Q: The site on this antibiotic biosynthesis monooxygenase from Actinomycetota mixes greasy side chains with charged groups and exposed backbone. How does a nanobody cover the former without leaving the latter short of hydrogen bonds?

The target sequence: MIMRIWSARTSGDPQAYEQEFGSHVLDALGGLDGCRGAYLLRRSDETGTEFVTLTLFDSLADVRRFAGPDVDAANVSPAARAVLDDVDERVRHYTVVSAPTPP

The starting nanobody, numbered sequentially along its chain like the target: QVQLVESGGGLVQPGGSLRLSCAASGSISRISYMGWYRQAPGKQRELVAHISTNGYTNYADSVKGRFTISRDNAKNTVYLQMNSLKPEDTAVYYCNELDEAGYIGIFLGGPAEESWGQGTQVTVSS

Backbone model:
């Protein structure tokens, strides 16, 4: 399994971003082939909120179907740049070698 | 492919109202997100409002309480009601569309298959 990790920051309302993720994005991931789910992580400081999305895929081939041939490129859209002040242009992928047993 | 056609722009006095429309056609079965962006001369394009297929909305702080985005899924059309217009609202307004994968990509750092309209000019002049 592959964990895809991407980070971005916003100075806007972090609750709106979190609500869209929880109410829309998580449900939509069910239609994304080879995706097992995602976590949205948050850290806030005096300049804003950092979000990190951890997305679990069955394989790198499944990531490539979602992300295109350069899986490490974020391909940040104008829509994302409109709601995010600072985005990582690169995405990291890790092999999951150990994980907790689901509850 | 999705084609987007904007209408409803024009010249209006401060405090006035306009309603923009954006009709989508083509490969529309996967549209998850539509919205409006604007670009004033010499400025970067900025978000005005977005609406999902399920009716969830997001507004720029500068337009909250004055602008309302709405969506008619049967017509694949999104509307922007602009009230209490100010000179600062003068810009070219662009309609934008994302399919479900493109919308997910906003959060995952993924692909951005977006469609854009040609733009409609809104001018607020005292």
């Amino acid at each position: 399994m592959i964990m895809r990790i991407w980070s971005a920051r916003t100075s806007g309302d972090p609750q709106a971003y979190e609500q869209e993720f929880g109410s829309h994005v998580l449900d939509a991931l069910g239609g994304l082939d080879g995706c097992r789910g995602a976590y949205l992580l948050r850290r806030s400081d005096e300049t804003g909120t950092e979000f990190v999305t951890l997305t679990l895929f069955d394989s790198l081939a499944d990531v490539r179907r979602f992300a295109g041939p350069d899986v490490d490129a974020a391909n940040v859209s104008p829509a994302a740049r409109a709601v995010l002040d600072d985005v990582d242009e690169r995405v990291r992928h890790y092999t999951v070698v150990s994980a907790p047993t689901p509850p | 492919q999705v084609q987007l056609v904007e209408s409803g722009g024009g010249l209006v006095q401060p405090g006035g109202s306009l309603r923009l429309s954006c009709a989508a056609s083509g490969s529309i079965s996967r549209i998850s997100y539509m919205g409006w962006y604007r670009q004033a001369p010499g400025k970067q394009r900025e978000l005005v409002a977005h609406i999902s297929t399920n009716g969830y909305t997001n507004y720029a702080d500068s337009v909250k309480g004055r602008f309302t985005i709405s969506r008619d899924n049967a017509k694949n059309t999104v509307y922007l009601q602009m009230n209490s217009l100010k000179p600062e609202d003068t810009a070219v307004y662009y309609c934008n569309e994302l399919d479900e994968a493109g919308y997910i990509g906003i959060f995952l750092g993924g692909p951005a298959e977006e469609s854009w309209g040609q733009g409609t000019q809104v001018t607020v002049s005292s």

A: All structures and outcomes here are computed, and none is measured. At the start, the binder's CDR3 loop reaches between target helices to the strands, while its framework meets target Pro78 and Ala82. Each trial is compared with the best design so far, the reference.

Q: Does I31N, in CDR1, make a better binder?

A: No, the two are predicted to be on par. Binder Ile31 has no steady contact, and asparagine only grazes target His24 and Ala28. Binder Gly110 loses a backbone hydrogen bond to target Ala74. The reference stays.

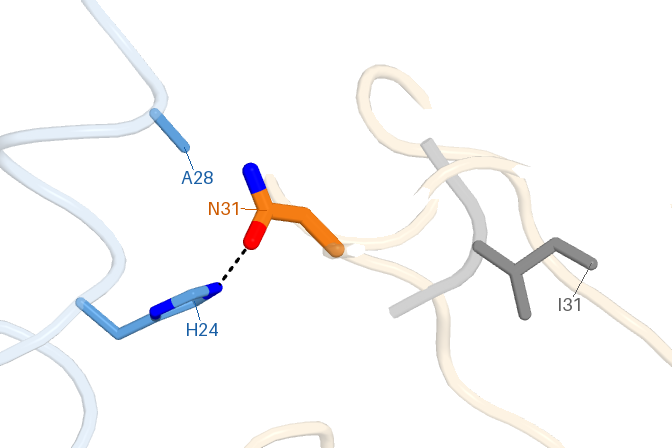
I31N near target His24 and Ala28, the old binder laid onto the new pose, with the old side chain gray, the new one orange and target residues blue. Dashes in these pictures mark polar contacts in a single prediction; only those that persist from model to model count as bonds in the text.

Q: What does L108E/E114T, in CDR3, do to binding?

A: Predicted binding becomes far weaker, with no reliable placement on the target. In the reference, binder Leu108 nestles against target Thr53, Thr55 and Phe66, and binder Glu114 touches target Pro78. Burying a charge in place of leucine is plausibly costly, though either replacement could be responsible.

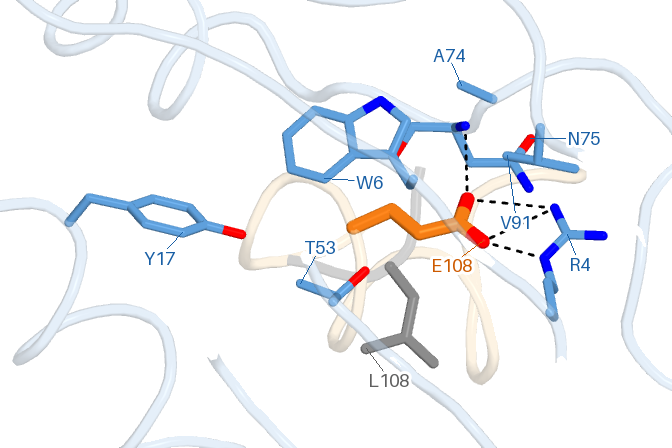
L108E with target Arg4, Trp6, Tyr17 and Thr53.

Q: Which ranks higher, Y56G/I106M or the reference?

A: Neither; they look equivalent in the predictions. Glycine gives up the contact of binder Tyr56, in CDR2, with target Glu20. In CDR3, methionine covers target Ala79 and Ala80 as isoleucine does, suggesting some latitude among nonpolar side chains. Binder Gly109 gains a backbone bond to target Asn75, while binder Gly110 loses its own to target Ala74. The reference stays.

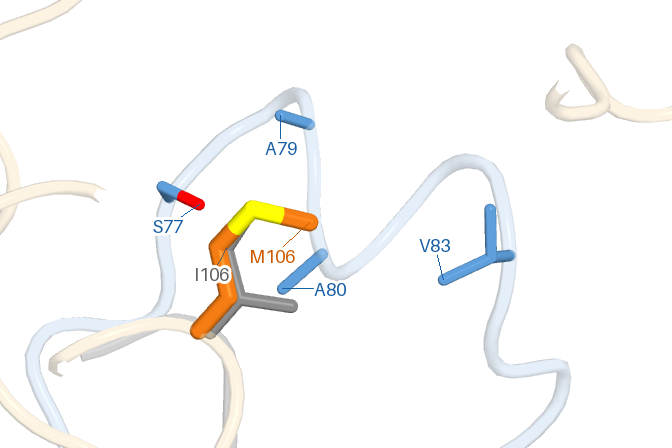
I106M with target Ser77, Ala79, Ala80 and Val83.

Q: Can M34R/I106V out-bind the reference?

A: Yes, it is predicted to, and it becomes the reference. Binder position 34, in CDR1, has no steady target contact either way. The shorter Val106 keeps target Ala80, releases Ala79 and gains a backbone hydrogen bond to target Tyr17. Binder Tyr56 adds a hydrogen bond to target Gln19. A smaller side chain may let the loop settle closer, but the credit belongs to the pair.

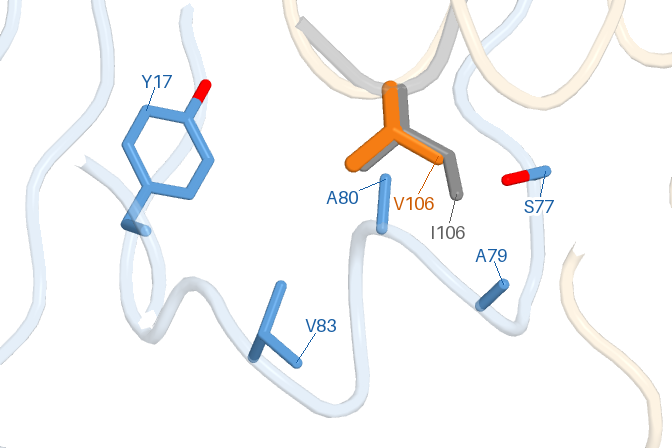
I106V with target Tyr17, Ala79 and Ala80.

Q: Is G105S/E114F, in CDR3, beneficial, detrimental or neutral?

A: Detrimental, by prediction. Serine presses on target Phe66, which glycine only brushes, and phenylalanine adds target Ala79 to the existing Pro78 contact. However, framework residues Tyr37 and Leu47 of the binder lose target Pro78 and Ala82, respectively. The added bulk may shift the binder on that helix.

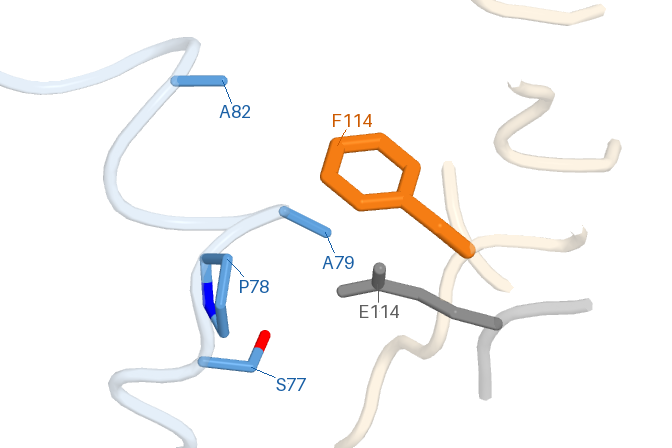
E114F with target Pro78, Ala79 and Ala82.

Q: Is Y103F/F107L, also in CDR3, an improvement?

A: No, it is a far poorer binder in the predictions, with no dependable pose. Binder Tyr103 hydrogen-bonds to target Glu20 and lies against His24 and Val25. Binder Phe107 sits among target Tyr17, Glu20, Phe21 and Val25. The pair removes a hydroxyl and an aromatic ring, and either loss could matter.

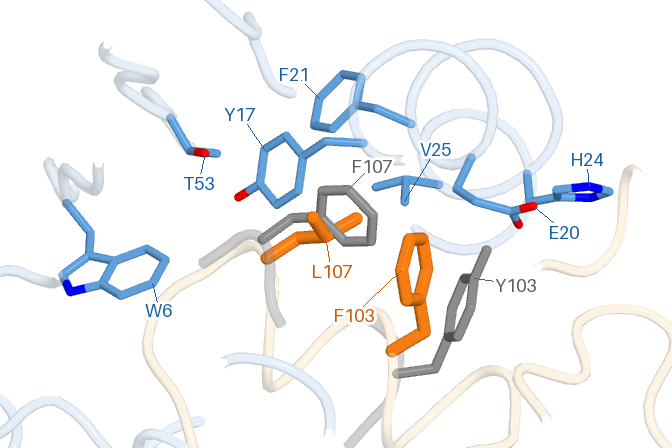
Y103F/F107L with target Tyr17, Glu20, Phe21, His24 and Val25.

Q: What follows from Y103F/P111L?

A: Modelled binding becomes much weaker, and the pose is uncertain. The hydroxyl that meets target Glu20 is again absent, and leucine displaces binder Pro111, which rests on target Phe66. Proline restricts the backbone, so its loss may also loosen CDR3. The effects cannot be separated.

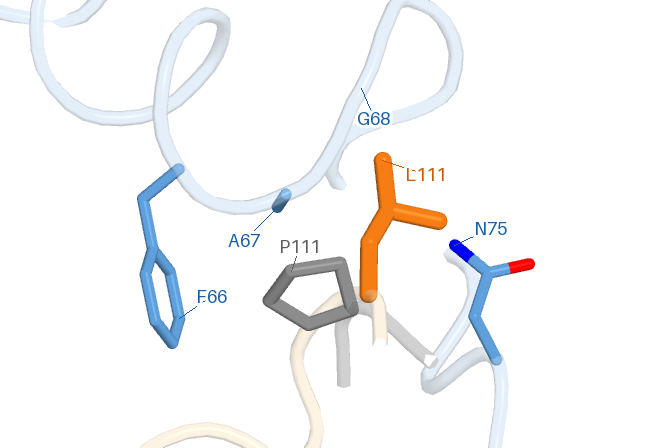
P111L with target Phe66, Ala67 and Asn75.

Q: How does G110Y rank against the reference?

A: The reference is predicted to bind more strongly. Binder Gly110 just skims target Arg4, Phe66 and Asn75, whereas tyrosine lies against Phe66 and Ala67. Meanwhile, binder Val106 and Leu108 lose their backbone bonds to target Tyr17 and Arg4, respectively. The ring seems to gain surface by disturbing the loop.

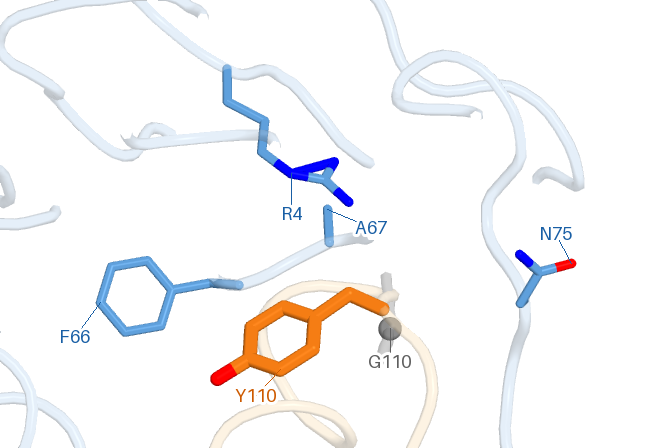
G110Y with target Arg4, Phe66, Ala67 and Asn75.

Q: Can L108Y/P111D beat the reference?

A: No, it falls far short in the predictions, and no trustworthy pose emerges. Binder Leu108 and Pro111 both touch target Phe66. Tyrosine may crowd the leucine's space, while aspartate would bring a charge to an aromatic surface.

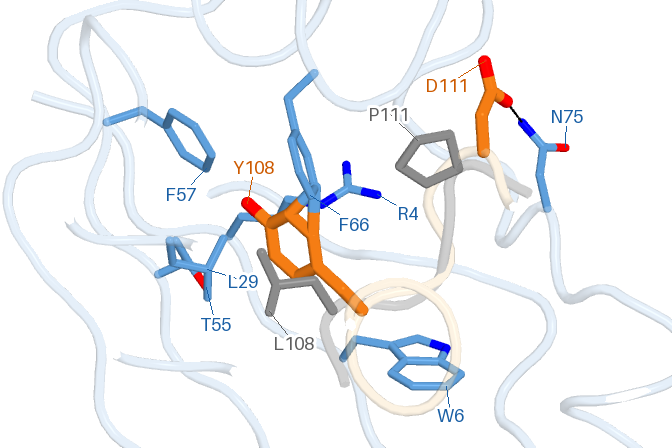
L108Y/P111D with target Arg4, Thr55, Phe57 and Phe66.

Q: Which label suits F107M/G110R?

A: Strongly detrimental, as modelled, with no settled placement. Methionine lacks the flat ring that binder Phe107 sets against target Tyr17 and Phe21. Arginine introduces bulk and positive charge where glycine passes target Arg4. Either could upset the fit.

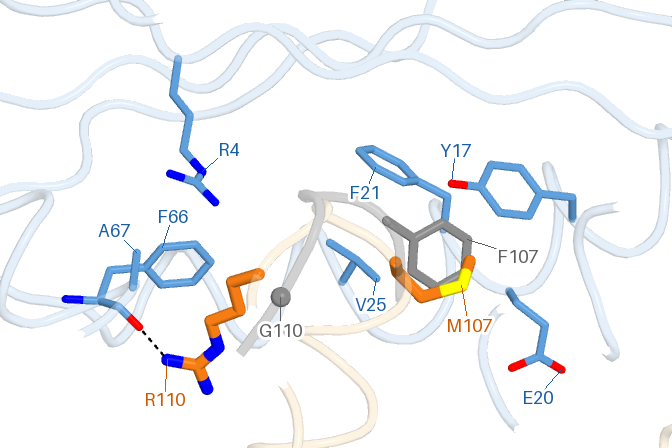
F107M/G110R with target Arg4, Tyr17, Phe21 and Phe66.

Q: Does I31N/H50I give a better binder?

A: Yes, the predictions favor it, and it becomes the reference. Binder Ile31 by now touches target His24, and asparagine adds a hydrogen bond there. In CDR2, isoleucine keeps histidine's contact with target Ala79 and reaches Ala82, a nonpolar match for these alanines. Binder Thr53 also meets target His24, and binder Asn54 gains a backbone bond to target Glu20. I31N alone ties in the starting design, which points toward H50I, but the background differs and they may cooperate.

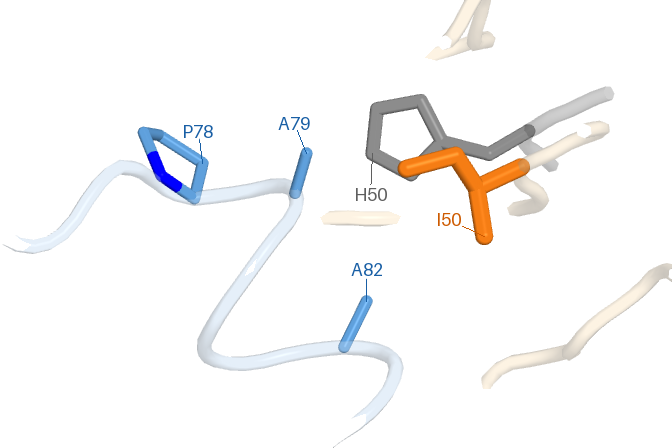
H50I with target Pro78, Ala79 and Ala82.

Q: How does T53Y, in the binder's CDR2, affect binding?

A: It is expected to become far weaker. Threonine rests against target His24, but tyrosine gives that up and only grazes target Glu20. Neighboring binder Asn54 loses its backbone bond to that glutamate. The ring is probably too large for CDR2 to stay close to this helix.

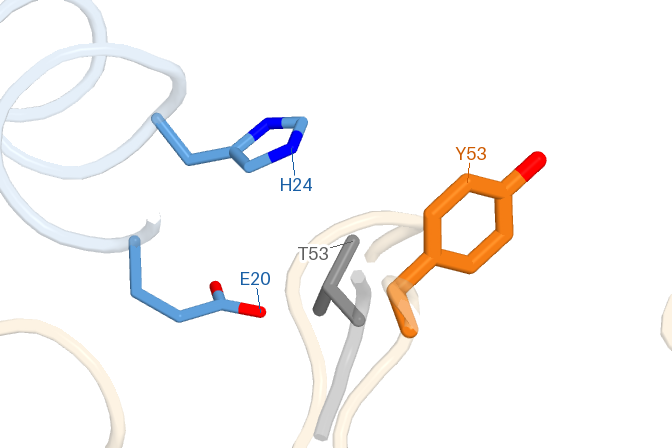
T53Y with target Glu20 and His24.

Q: Which binds more strongly, N54R/G110S or the reference?

A: The reference, by a wide predicted margin. Arginine keeps asparagine's hydrogen bond to target His24 but loses target Glu20, despite their opposite charges. Serine leans on target Phe66, and binder Thr53 leaves target His24. Both replacements enlarge closely placed residues, and neither can be singled out.

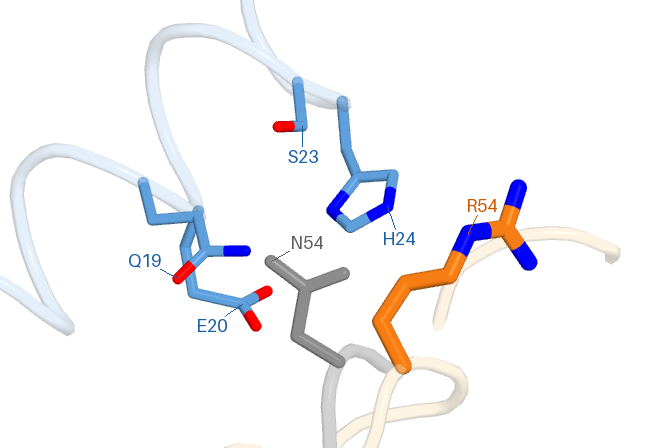
N54R with target Gln19, Glu20 and His24.

Q: Can Y103F/V106G outdo the reference?

A: No, it is predicted to fall far short, without a credible pose. Phenylalanine cannot hydrogen-bond to target Glu20, and glycine removes the side chain covering target Ala80 while making the loop more flexible. Every variant carrying Y103F fares badly, which implicates the hydroxyl, but it never appears alone.

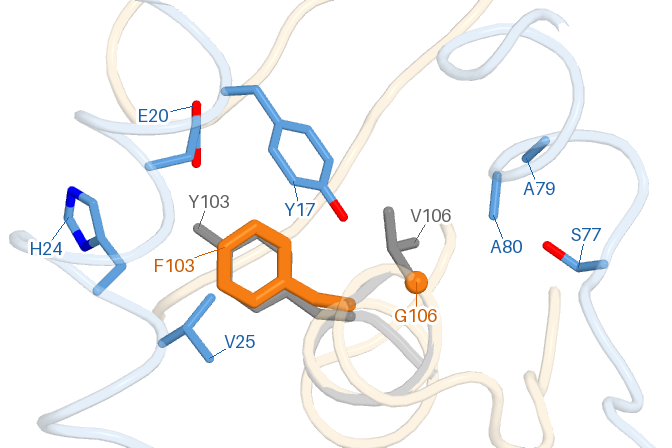
Y103F/V106G with target Tyr17, Glu20, His24 and Ala80.

Q: How would you label L108Y by itself?

A: Strongly detrimental in the predictions, leaving the placement unresolved. Binder Leu108 fits against target Thr53, Thr55 and Phe66, with its backbone bonded to target Arg4. Tyrosine is enough to disrupt this without P111D. With the glutamate variant, this suggests a space suited to a compact, nonpolar side chain.

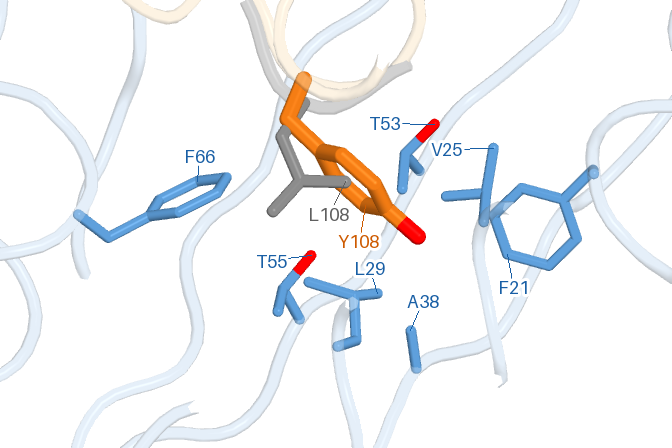
L108Y with target Phe21, Thr53, Thr55 and Phe66.

Q: Is the D99S variant, changed in CDR3, a better binder?

A: Yes, it is predicted to be far better, and it becomes the reference. Neither aspartate nor serine contacts the target steadily. Elsewhere, binder Tyr37 gains a hydrogen bond to the backbone of target Ala79, binder Leu98 moves from target Ser77 to Ala79, and binder Ile50 releases that alanine. These shifts hardly explain so large a gain; removing the charge may help the loop adopt its bound shape.

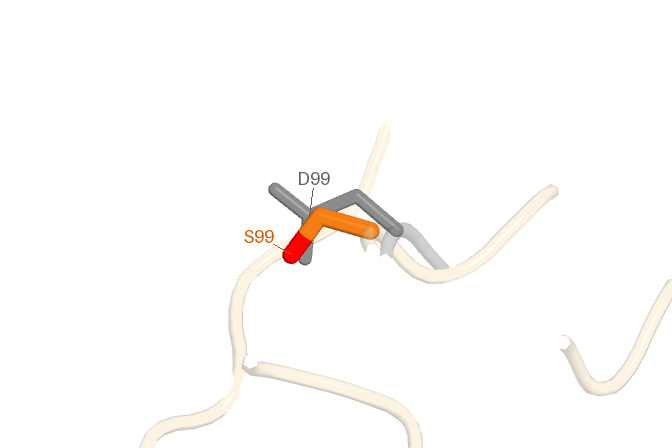
D99S, with no target residue close enough to be drawn.

Q: What consequence does F107M have alone?

A: Computed binding becomes far weaker, with no convincing pose. Binder Phe107 lies among target Tyr17, Glu20, Phe21 and Val25, and its backbone bonds to target Thr53. Methionine is also hydrophobic, so the ring's shape and rigidity probably matter, consistent with the earlier leucine variant.

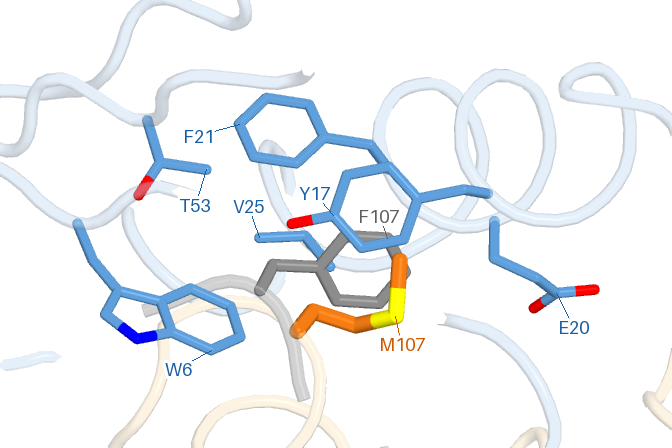
F107M with target Trp6, Tyr17, Phe21 and Val25.

Q: Where does G109V/E114R rank against the reference?

A: Far below it in predicted binding, and its pose is doubtful. Binder Gly109 makes backbone bonds to target Arg4 and Asn75, in a geometry that branched valine may not allow. Arginine reverses the charge beside target Pro78. Their shares are unknown.

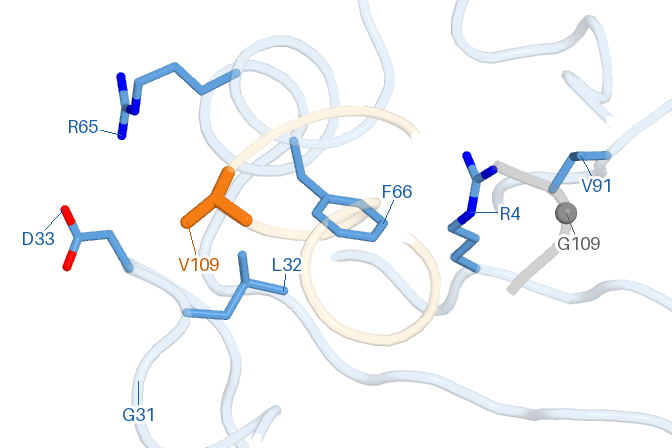
G109V, the variant laid onto the earlier design's pose, with target Arg4, Arg65 and Phe66.

Q: Which design is best overall?

A: The one carrying I31N/M34R/H50I/D99S/I106V. It is predicted to bind far better than the start, with a confidently modelled interface.

Its sequence: QVQLVESGGGLVQPGGSLRLSCAASGSISRNSYRGWYRQAPGKQRELVAIISTNGYTNYADSVKGRFTISRDNAKNTVYLQMNSLKPEDTAVYYCNELSEAGYIGVFLGGPAEESWGQGTQVTVSS

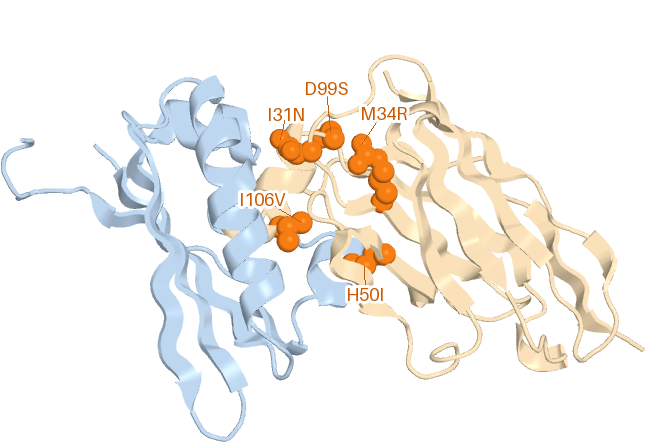
The final complex, target pale blue and binder pale orange, with side chains that differ from the start as orange spheres.

Q: What does this target want from a binder?

A: The predictions favor a closely fitted CDR3: aromatic Phe107 beside target Tyr17 and Phe21, compact Leu108 against target Thr55 and Phe66, and glycines at binder positions 109 and 110, where the backbone passes target Arg4 and Asn75. Binder Tyr103 probably needs its hydroxyl for target Glu20, and binder Pro111 appears worth keeping.

Around that core, they favor small polar binder residues, Asn31, Thr53 and Asn54, facing target Glu20 and His24. Nonpolar binder Ile50 and Val106 suit the alanine-rich helix, though each arrives with a partner replacement. Serine is preferred to aspartate at binder position 99, away from direct contact.

They disfavor losing the ring at binder position 107, bulk or charge at 108, and large side chains at 53 or 110. Added contact tends to be a poor trade here when it displaces backbone hydrogen bonds.